User: The target is copper amine oxidase from Paenibacillus sp. CAA11.

Target sequence: MIAKKLMITMLAVSSLASLQPVFADGSDLKSVNEQSMETQAIKIQNTKETATPIIPRSKHRVFMFFADEEDWFKWTNNTGKPQFVEATMAALGEKNSVRMAAQIEYDADHESPLMIHDEVAKPHWQGSVTMKGLYVPDGASIYFRMTYEKFVVPVKESYAFRIDIHDAN

Starting minibinder: MSDIYLFPRKPIKLPGLPPDYYAANLRILKKIDKDDNTVIVEAPIFDKDGKYVKTVEVPYILK

Backbone model:
């Protein structure tokens, strides 16, 4: 029976340039003034191994230039408690959709699959996409990957990306 | 088709797990029976402190 208030998600079921040092320590992110720290658009193009650290409740605006470009973000849960993570992303360009995926590293030897969201963020801010209910234990890390959805000639376009967290207890 | 995930709003119990072990971030691997909504899930298991223990494959009844 799936008729209850069930949160079944069809989540399908990432030089380069170092990120600007706009990230504060992630251990106390509710007090951060997010509009002053994340409003500038940046260029990333990196890998999971060089993933850009992010701060919850901070909006990140990022440009992508190439069809095969990947942008990777990382948040490590140092809050002392398990957290549920909600990730929201919107495509801000005129032509390209953006696809989000997530992967959780539970410890040094164990990780989730790369969880590719089954919806893309369509251009012209035609609606954001959200991954919700991602369980990240204390000390674990979650990664996000952003890519252009294929089939469109790449142009310089951007997306906005944000995560929110709350205690999982 | 793409993988399908189930993200419960809180850590959940699965049948056959000892007390104080919970699951989250479920991946639906296949459907066993349409009539009783039973699927096989890949389920990471966590202890009472939220620490990862291991991943199992078990039946799960969609509610």
């Amino acid at each position: 029976m799936i008729a209850k208030k069930l949160m079944i998600t069809m989540l399908a079921v990432s030089s380069l340039a170092s990120l600007q040092p706009v990230f504060a320590d992630g251990s106390d992110l509710k007090s951060v003034n997010e509009q002053s720290m994340e409003t500038q658009a940046i260029k990333i193009q990196n890998t999971k191994e060089t993933a850009t650290p992010i701060i919850p409740r901070s909006k990140h605006r990022v440009f992508m230039f190439f069809a095969d470009e990947e942008d990777w973000f990382k948040w490590t849960n140092n809050t002392g408690k398990p957290q549920f993570v909600e990730a929201t992303m919107a495509a801000l360009g005129e032509k390209n959709s953006v696809r989000m995926a997530a992967q959780i590293e539970y410890d040094a030897d164990h990780e989730s699959p790369l969880m590719i969201h089954d919806e893309v963020a369509k251009p012209h801010w035609q609606g954001s996409v959200t991954m919700k209910g991602l369980y990240v234990p204390d000390g674990a890390s979650i990664y996000f990957r952003m890519t252009y959805e294929k089939f469109v000639v790449p142009v310089k376009e951007s997306y906005a990306f944000r995560i929110d967290i709350h205690d999982a207890n | 088709m793409s993988d399908i995930y189930l993200f419960p709003r809180k850590p959940i119990k699965l049948p056959g797990l000892p007390p104080d072990y919970y699951a989250a971030n479920l991946r639906i691997l296949k459907k066993i029976d349409k009539d009783d909504n039973t699927v096989i899930v890949e389920a990471p298991i966590f202890d009472k402190d939220g620490k990862y223990v291991k991943t199992v494959e078990v039946p799960y009844i969609l509610k």

Reply: All the structures and binding effects here are predictions, not measurements, and may be mistaken.

User: What does the swap S2K do in the binder?

Reply: It is predicted to be neutral. S2, in a loop, has no steady contact with the target, while the lysine reaches the target's D118. The charges are complementary, but the new contact brings no evident gain, so the starting design remains the parent.

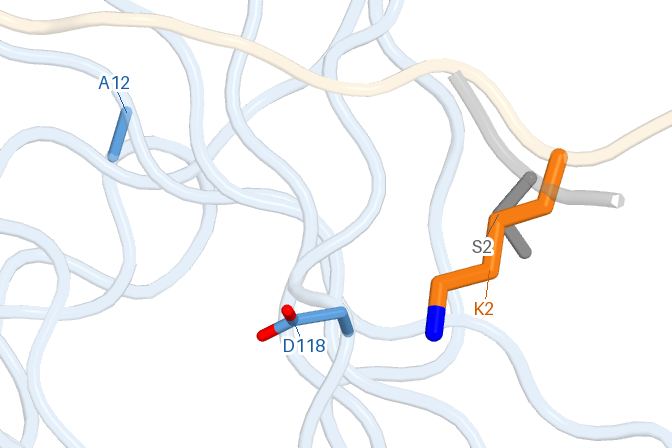
S2K near target D118, with the old side chain gray, the new one orange and target residues blue. Dashes in these pictures mark polar contacts in a single prediction; the discussion ignores those that don't recur across predictions.

User: What about Y5F, in the binder's first strand?

Reply: Predicted affinity is higher. Y5 rests against the target's M115, and F5 keeps that contact while adding the target's P113. Losing the hydroxyl leaves a nonpolar ring, which probably suits these nonpolar neighbours better. This candidate becomes the parent.

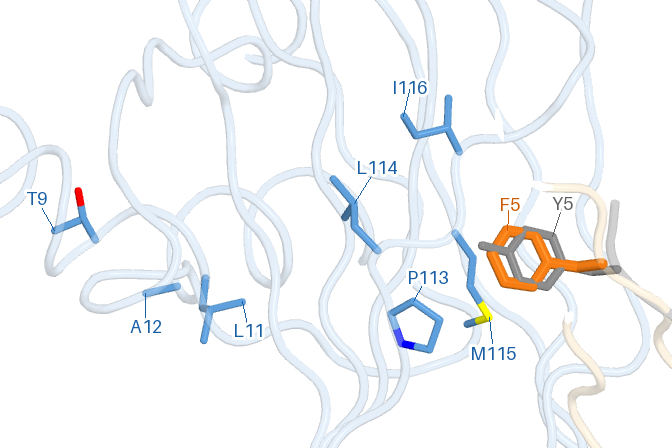
Y5F beside target P113, L114, M115 and I116.

User: How does G50E fare on that parent?

Reply: The predicted effect is strongly negative. The loop glycine grazes the target's P82, Y135 and P137. Glutamate settles against P82, and elsewhere the binder's Y22 gains packing and a hydrogen bond with target Y135. Those additions do not save the candidate, perhaps because a long, charged side chain is costly beside this largely nonpolar patch.

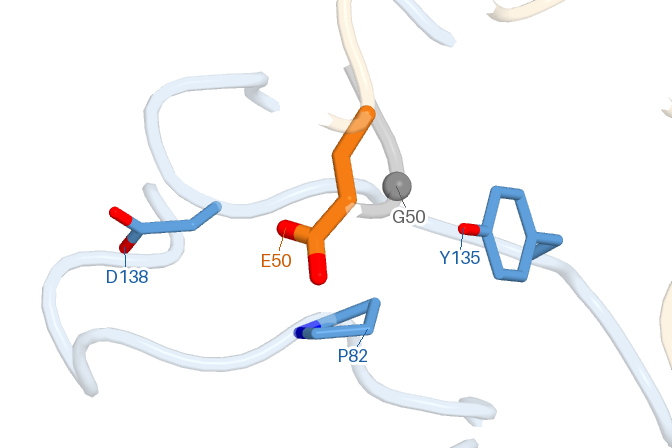
G50E with target P82, Y135 and D138.

User: And P8D, A24L, F46Y and G50Y together?

Reply: They are predicted to be highly deleterious, and the binder can no longer be placed reliably. In the parent, A24 lies against target Y135, and F46, in the third strand, meets target Y106, Y135 and P137. The binder's P8 and G50 make only light contact. Enlarging several residues around Y135 may crowd it, but no single swap can be blamed.

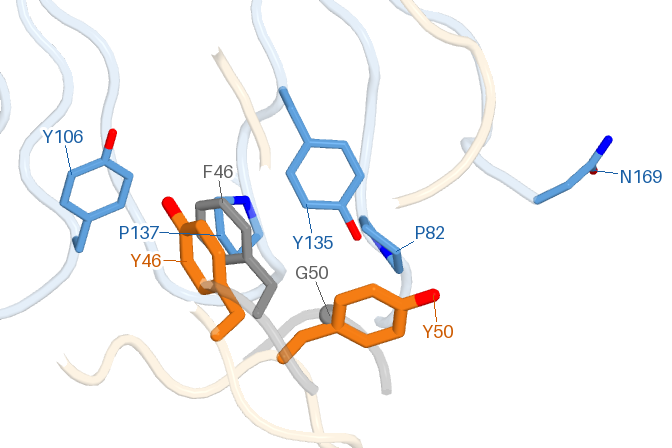
F46Y and G50Y among target P82, Y106, Y135 and P137.

User: What happens with Y52L alone?

Reply: Predicted affinity is much lower. The binder's Y52 extends from a loop to the target's Y106 and H110, whereas the leucine candidate has no dependable binding mode. A broad aromatic ring probably fits against those target rings in a way that a smaller, branched side chain cannot. The parent keeps Y52.

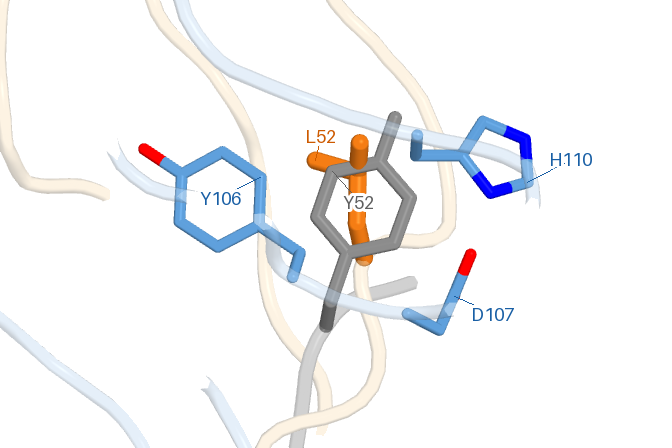
Y52L next to target Y106, D107 and H110.

User: Suppose the swaps are F7R, P8F, N25K and Y52V.

Reply: The predicted effect is very negative, with no trustworthy placement on the target. The parent's F7 nestles against target M115, M131, G133 and L134, while P8 skims F84 and G133. Its N25 hydrogen bonds to target Y106 and the backbone of Y135, and also leans on Y135. Long cationic side chains plausibly suit neither the nonpolar site of F7 nor the close geometry of N25. The Y52 ring is lost too, so the causes cannot be separated.

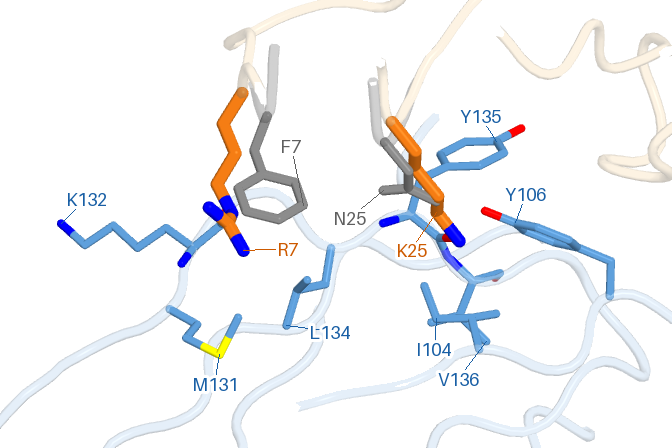
F7R and N25K overlaid on the parent's pose, with target Y106, M131, L134 and Y135.

User: What does S2K do now that the parent carries F5?

Reply: Predicted affinity is essentially unchanged. Serine has no lasting partner, and this time the lysine sits near the target's R99, a like charge. Since neither this neighbour nor D118 earlier makes a clear difference, the binder's N-terminal end probably contributes little. The swap is not kept.

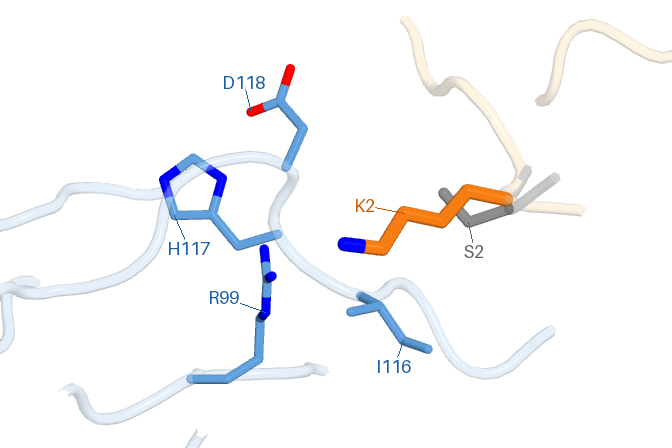
S2K with target R99, I116, H117 and D118.

User: How about reversing a charge with R9E?

Reply: That is predicted to be neutral. Arginine and glutamate at this loop position both just brush the target's F84, which suggests the charge matters little here. The parent stays as it is.

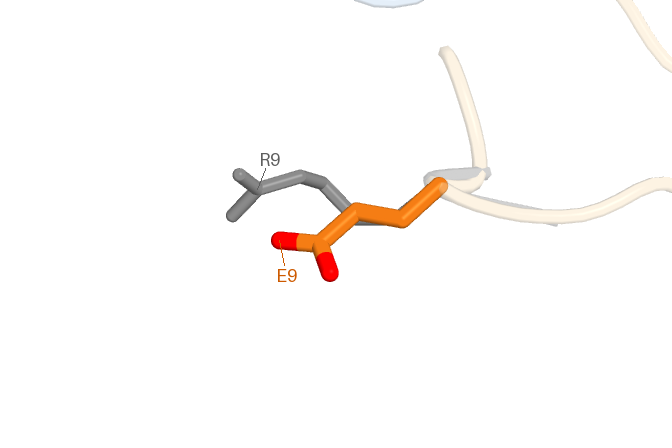
R9E, with no target residue near enough to draw.

User: What comes of P8L, R9G, R27D and D49N?

Reply: This candidate is predicted to be strongly deleterious, and its position on the target is uncertain. The parent's R27, in the second strand, lies against target P113, a contact that a short aspartate may not reach. The binder's P8, R9 and D49 touch the target only lightly, but removing a proline and adding a glycine could loosen the loop that holds F7 and P11. Neither idea is tested separately.

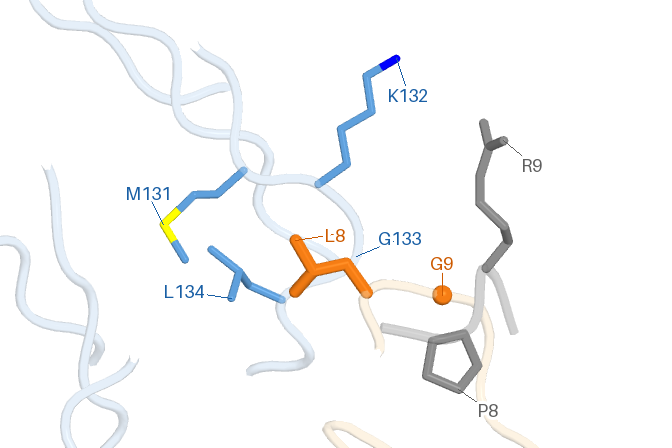
P8L and R9G overlaid on the parent's pose, near target M131, K132, G133 and L134.

User: And K34D?

Reply: The predicted effect is negligible. Neither lysine nor aspartate in this loop makes a stable contact with the target, and the parent is unchanged.

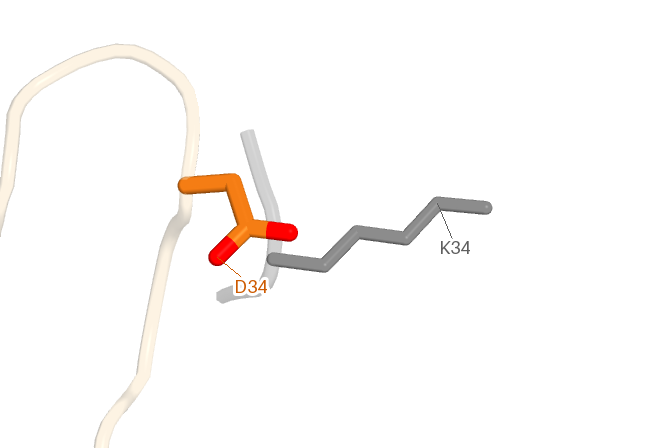
K34D with the parent overlaid on the new pose and no target residue in range.

User: What about R9Y, F46W, D49M and Y52H?

Reply: Predicted affinity is far lower, and no convincing complex emerges. The binder's R9 and D49 are peripheral, but F46 and Y52 both engage target Y106. Tryptophan is bulkier than phenylalanine, and histidine is smaller and more polar than tyrosine. Simply keeping rings there may therefore be insufficient, though the other swaps could share the blame.

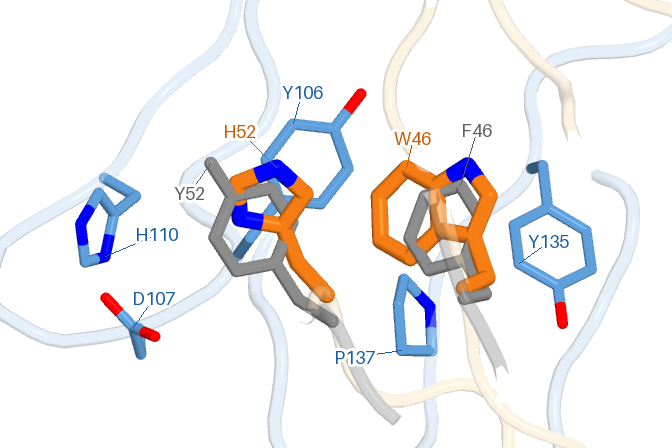
F46W and Y52H overlaid on the parent's pose, with target Y106, H110, Y135 and P137.

User: How does a candidate with F5Y, K10N, N25A and V39I do?

Reply: It is predicted to be very deleterious and lacks a reliable pose. F5Y undoes the earlier gain, and alanine cannot make the side-chain hydrogen bonds that N25 offers to target Y106 and Y135. The parent's K10 only grazes target F84, and its V39, in the third strand, has no steady target contact. Losing N25 is a plausible cause, but it is not isolated.

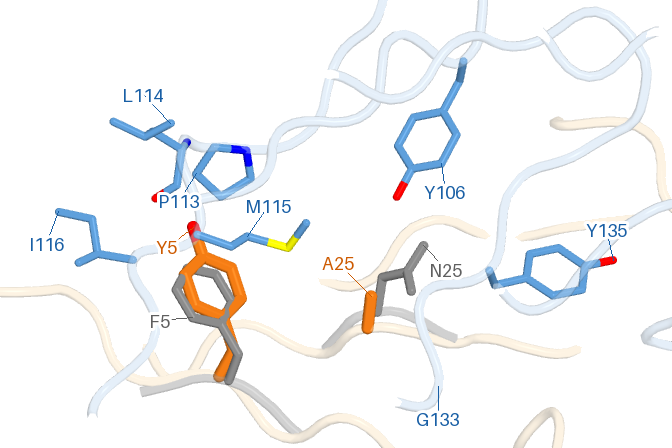
F5Y and N25A overlaid on the parent's pose, with target Y106, P113, M115 and Y135.

User: What is the effect of L62I?

Reply: Predicted affinity stays about level. This loop residue near the binder's C-terminus has no persistent target contact as either leucine or isoleucine, and the parent retains L62.

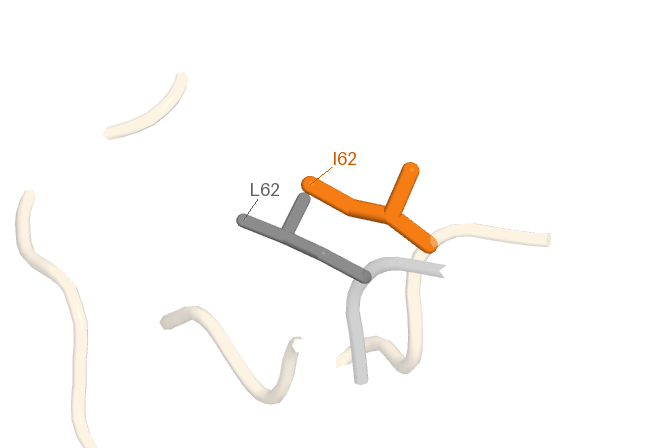
L62I, with no target residue close enough to show.

User: And L6Y, K10N, A24V and N25A?

Reply: The predicted effect is strongly negative, and the binder adopts a different pose. Y6, in the first strand, gains a contact with target K132 that leucine lacked. V24 still meets target Y135, and N10, like the lysine, skims target F84. A25, however, loses the asparagine's hydrogen bonds and packing. That fits a role for N25 in orienting the binder, although the accompanying swaps may matter too.

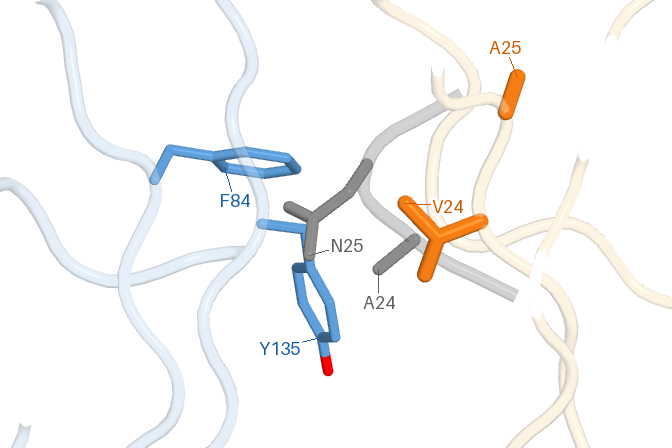
N25A and A24V near target F84 and Y135, with the parent overlaid on the new pose.

User: What does P44M do by itself?

Reply: It is predicted to be highly deleterious. P44, in the binder's third strand, sits against target Y106, and with methionine there is no well-defined complex. Proline's compact ring often fits well against aromatic side chains, and it also restrains the backbone. A long, flexible methionine may sacrifice both advantages.

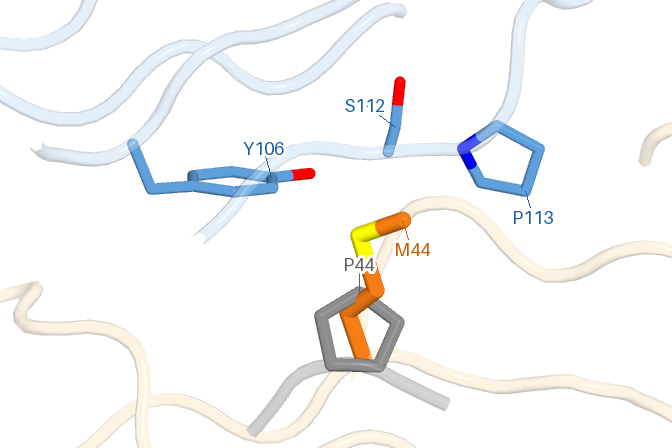
P44M beside target Y106, S112 and P113.

User: And K10Y?

Reply: Predicted affinity is much lower, so the parent still carries only Y5F. Lysine and tyrosine at this loop position both make glancing contact with target F84, and the contacts do not explain the loss.

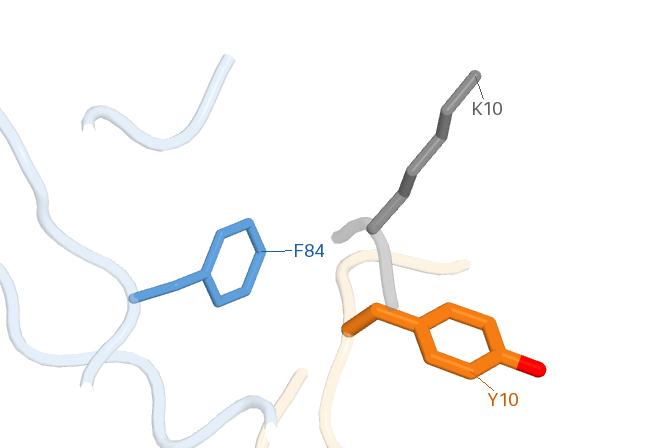
K10Y near target F84.

User: What about S2K, Y21E, D36K and V56K together?

Reply: The combination is predicted to be beneficial, and this candidate becomes the parent. Binder positions 2, 21 and 36 are in loops and 56 is in the fourth strand. None holds a steady target contact before or after, so the contacts do not account for the gain. Replacing tyrosine and valine with charged residues might suit the binder's own surface, but no swap can take individual credit, and S2K alone is predicted to be neutral.

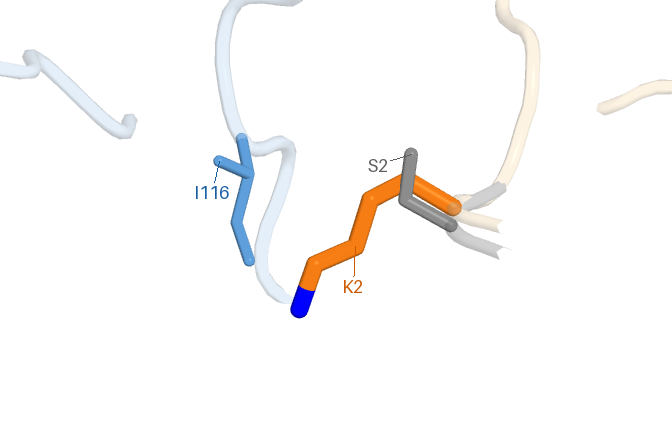
S2K near target I116.

User: Which design is best overall?

Reply: It is this last parent, carrying S2K, Y5F, Y21E, D36K and V56K. Its predicted affinity is much higher than the starting design's, and its interface is modelled with confidence.

Final sequence: MKDIFLFPRKPIKLPGLPPDEYAANLRILKKIDKDKNTVIVEAPIFDKDGKYVKTKEVPYILK

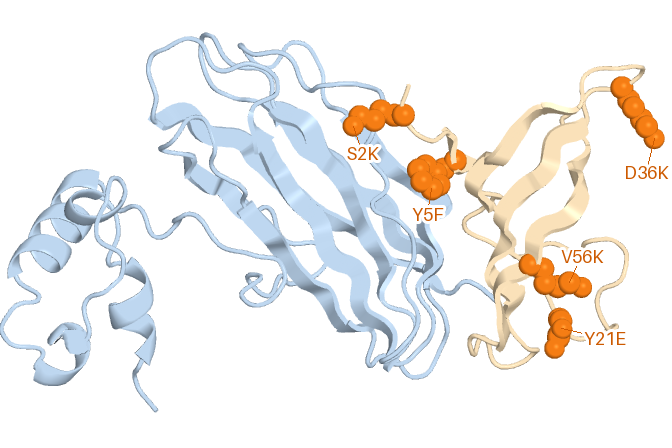
The whole final complex, with the target pale blue, the binder pale orange and side chains that differ from the start as orange spheres.

User: What does this target want from a binder?

Reply: The predictions favor a close fit around the target's Y106 and Y135. The binder supplies it with a hydrogen-bonding asparagine at 25, a compact proline at 44, phenylalanine at 46 and tyrosine at 52, supported by a small A24 and by P11, which also meets target F84. Single swaps back up P44 and Y52, while the case for the others rests on contacts or combined swaps.

Along the target's P113, M115 and L134, the predictions favor nonpolar rings at binder positions 5 and 7, with phenylalanine preferred to tyrosine at 5 and the long R27 side chain also against P113.

They argue against glutamate at binder position 50, tyrosine at 10, methionine at 44, leucine at 52, and changing several interface residues at once. Light contact does not guarantee tolerance, as the binder's G50 and K10 show. Its R9 ends up near the like-charged target K132, though reversing that charge in the earlier parent is predicted to be neutral. Otherwise, the predictions favor keeping charge changes to positions that do not touch the target.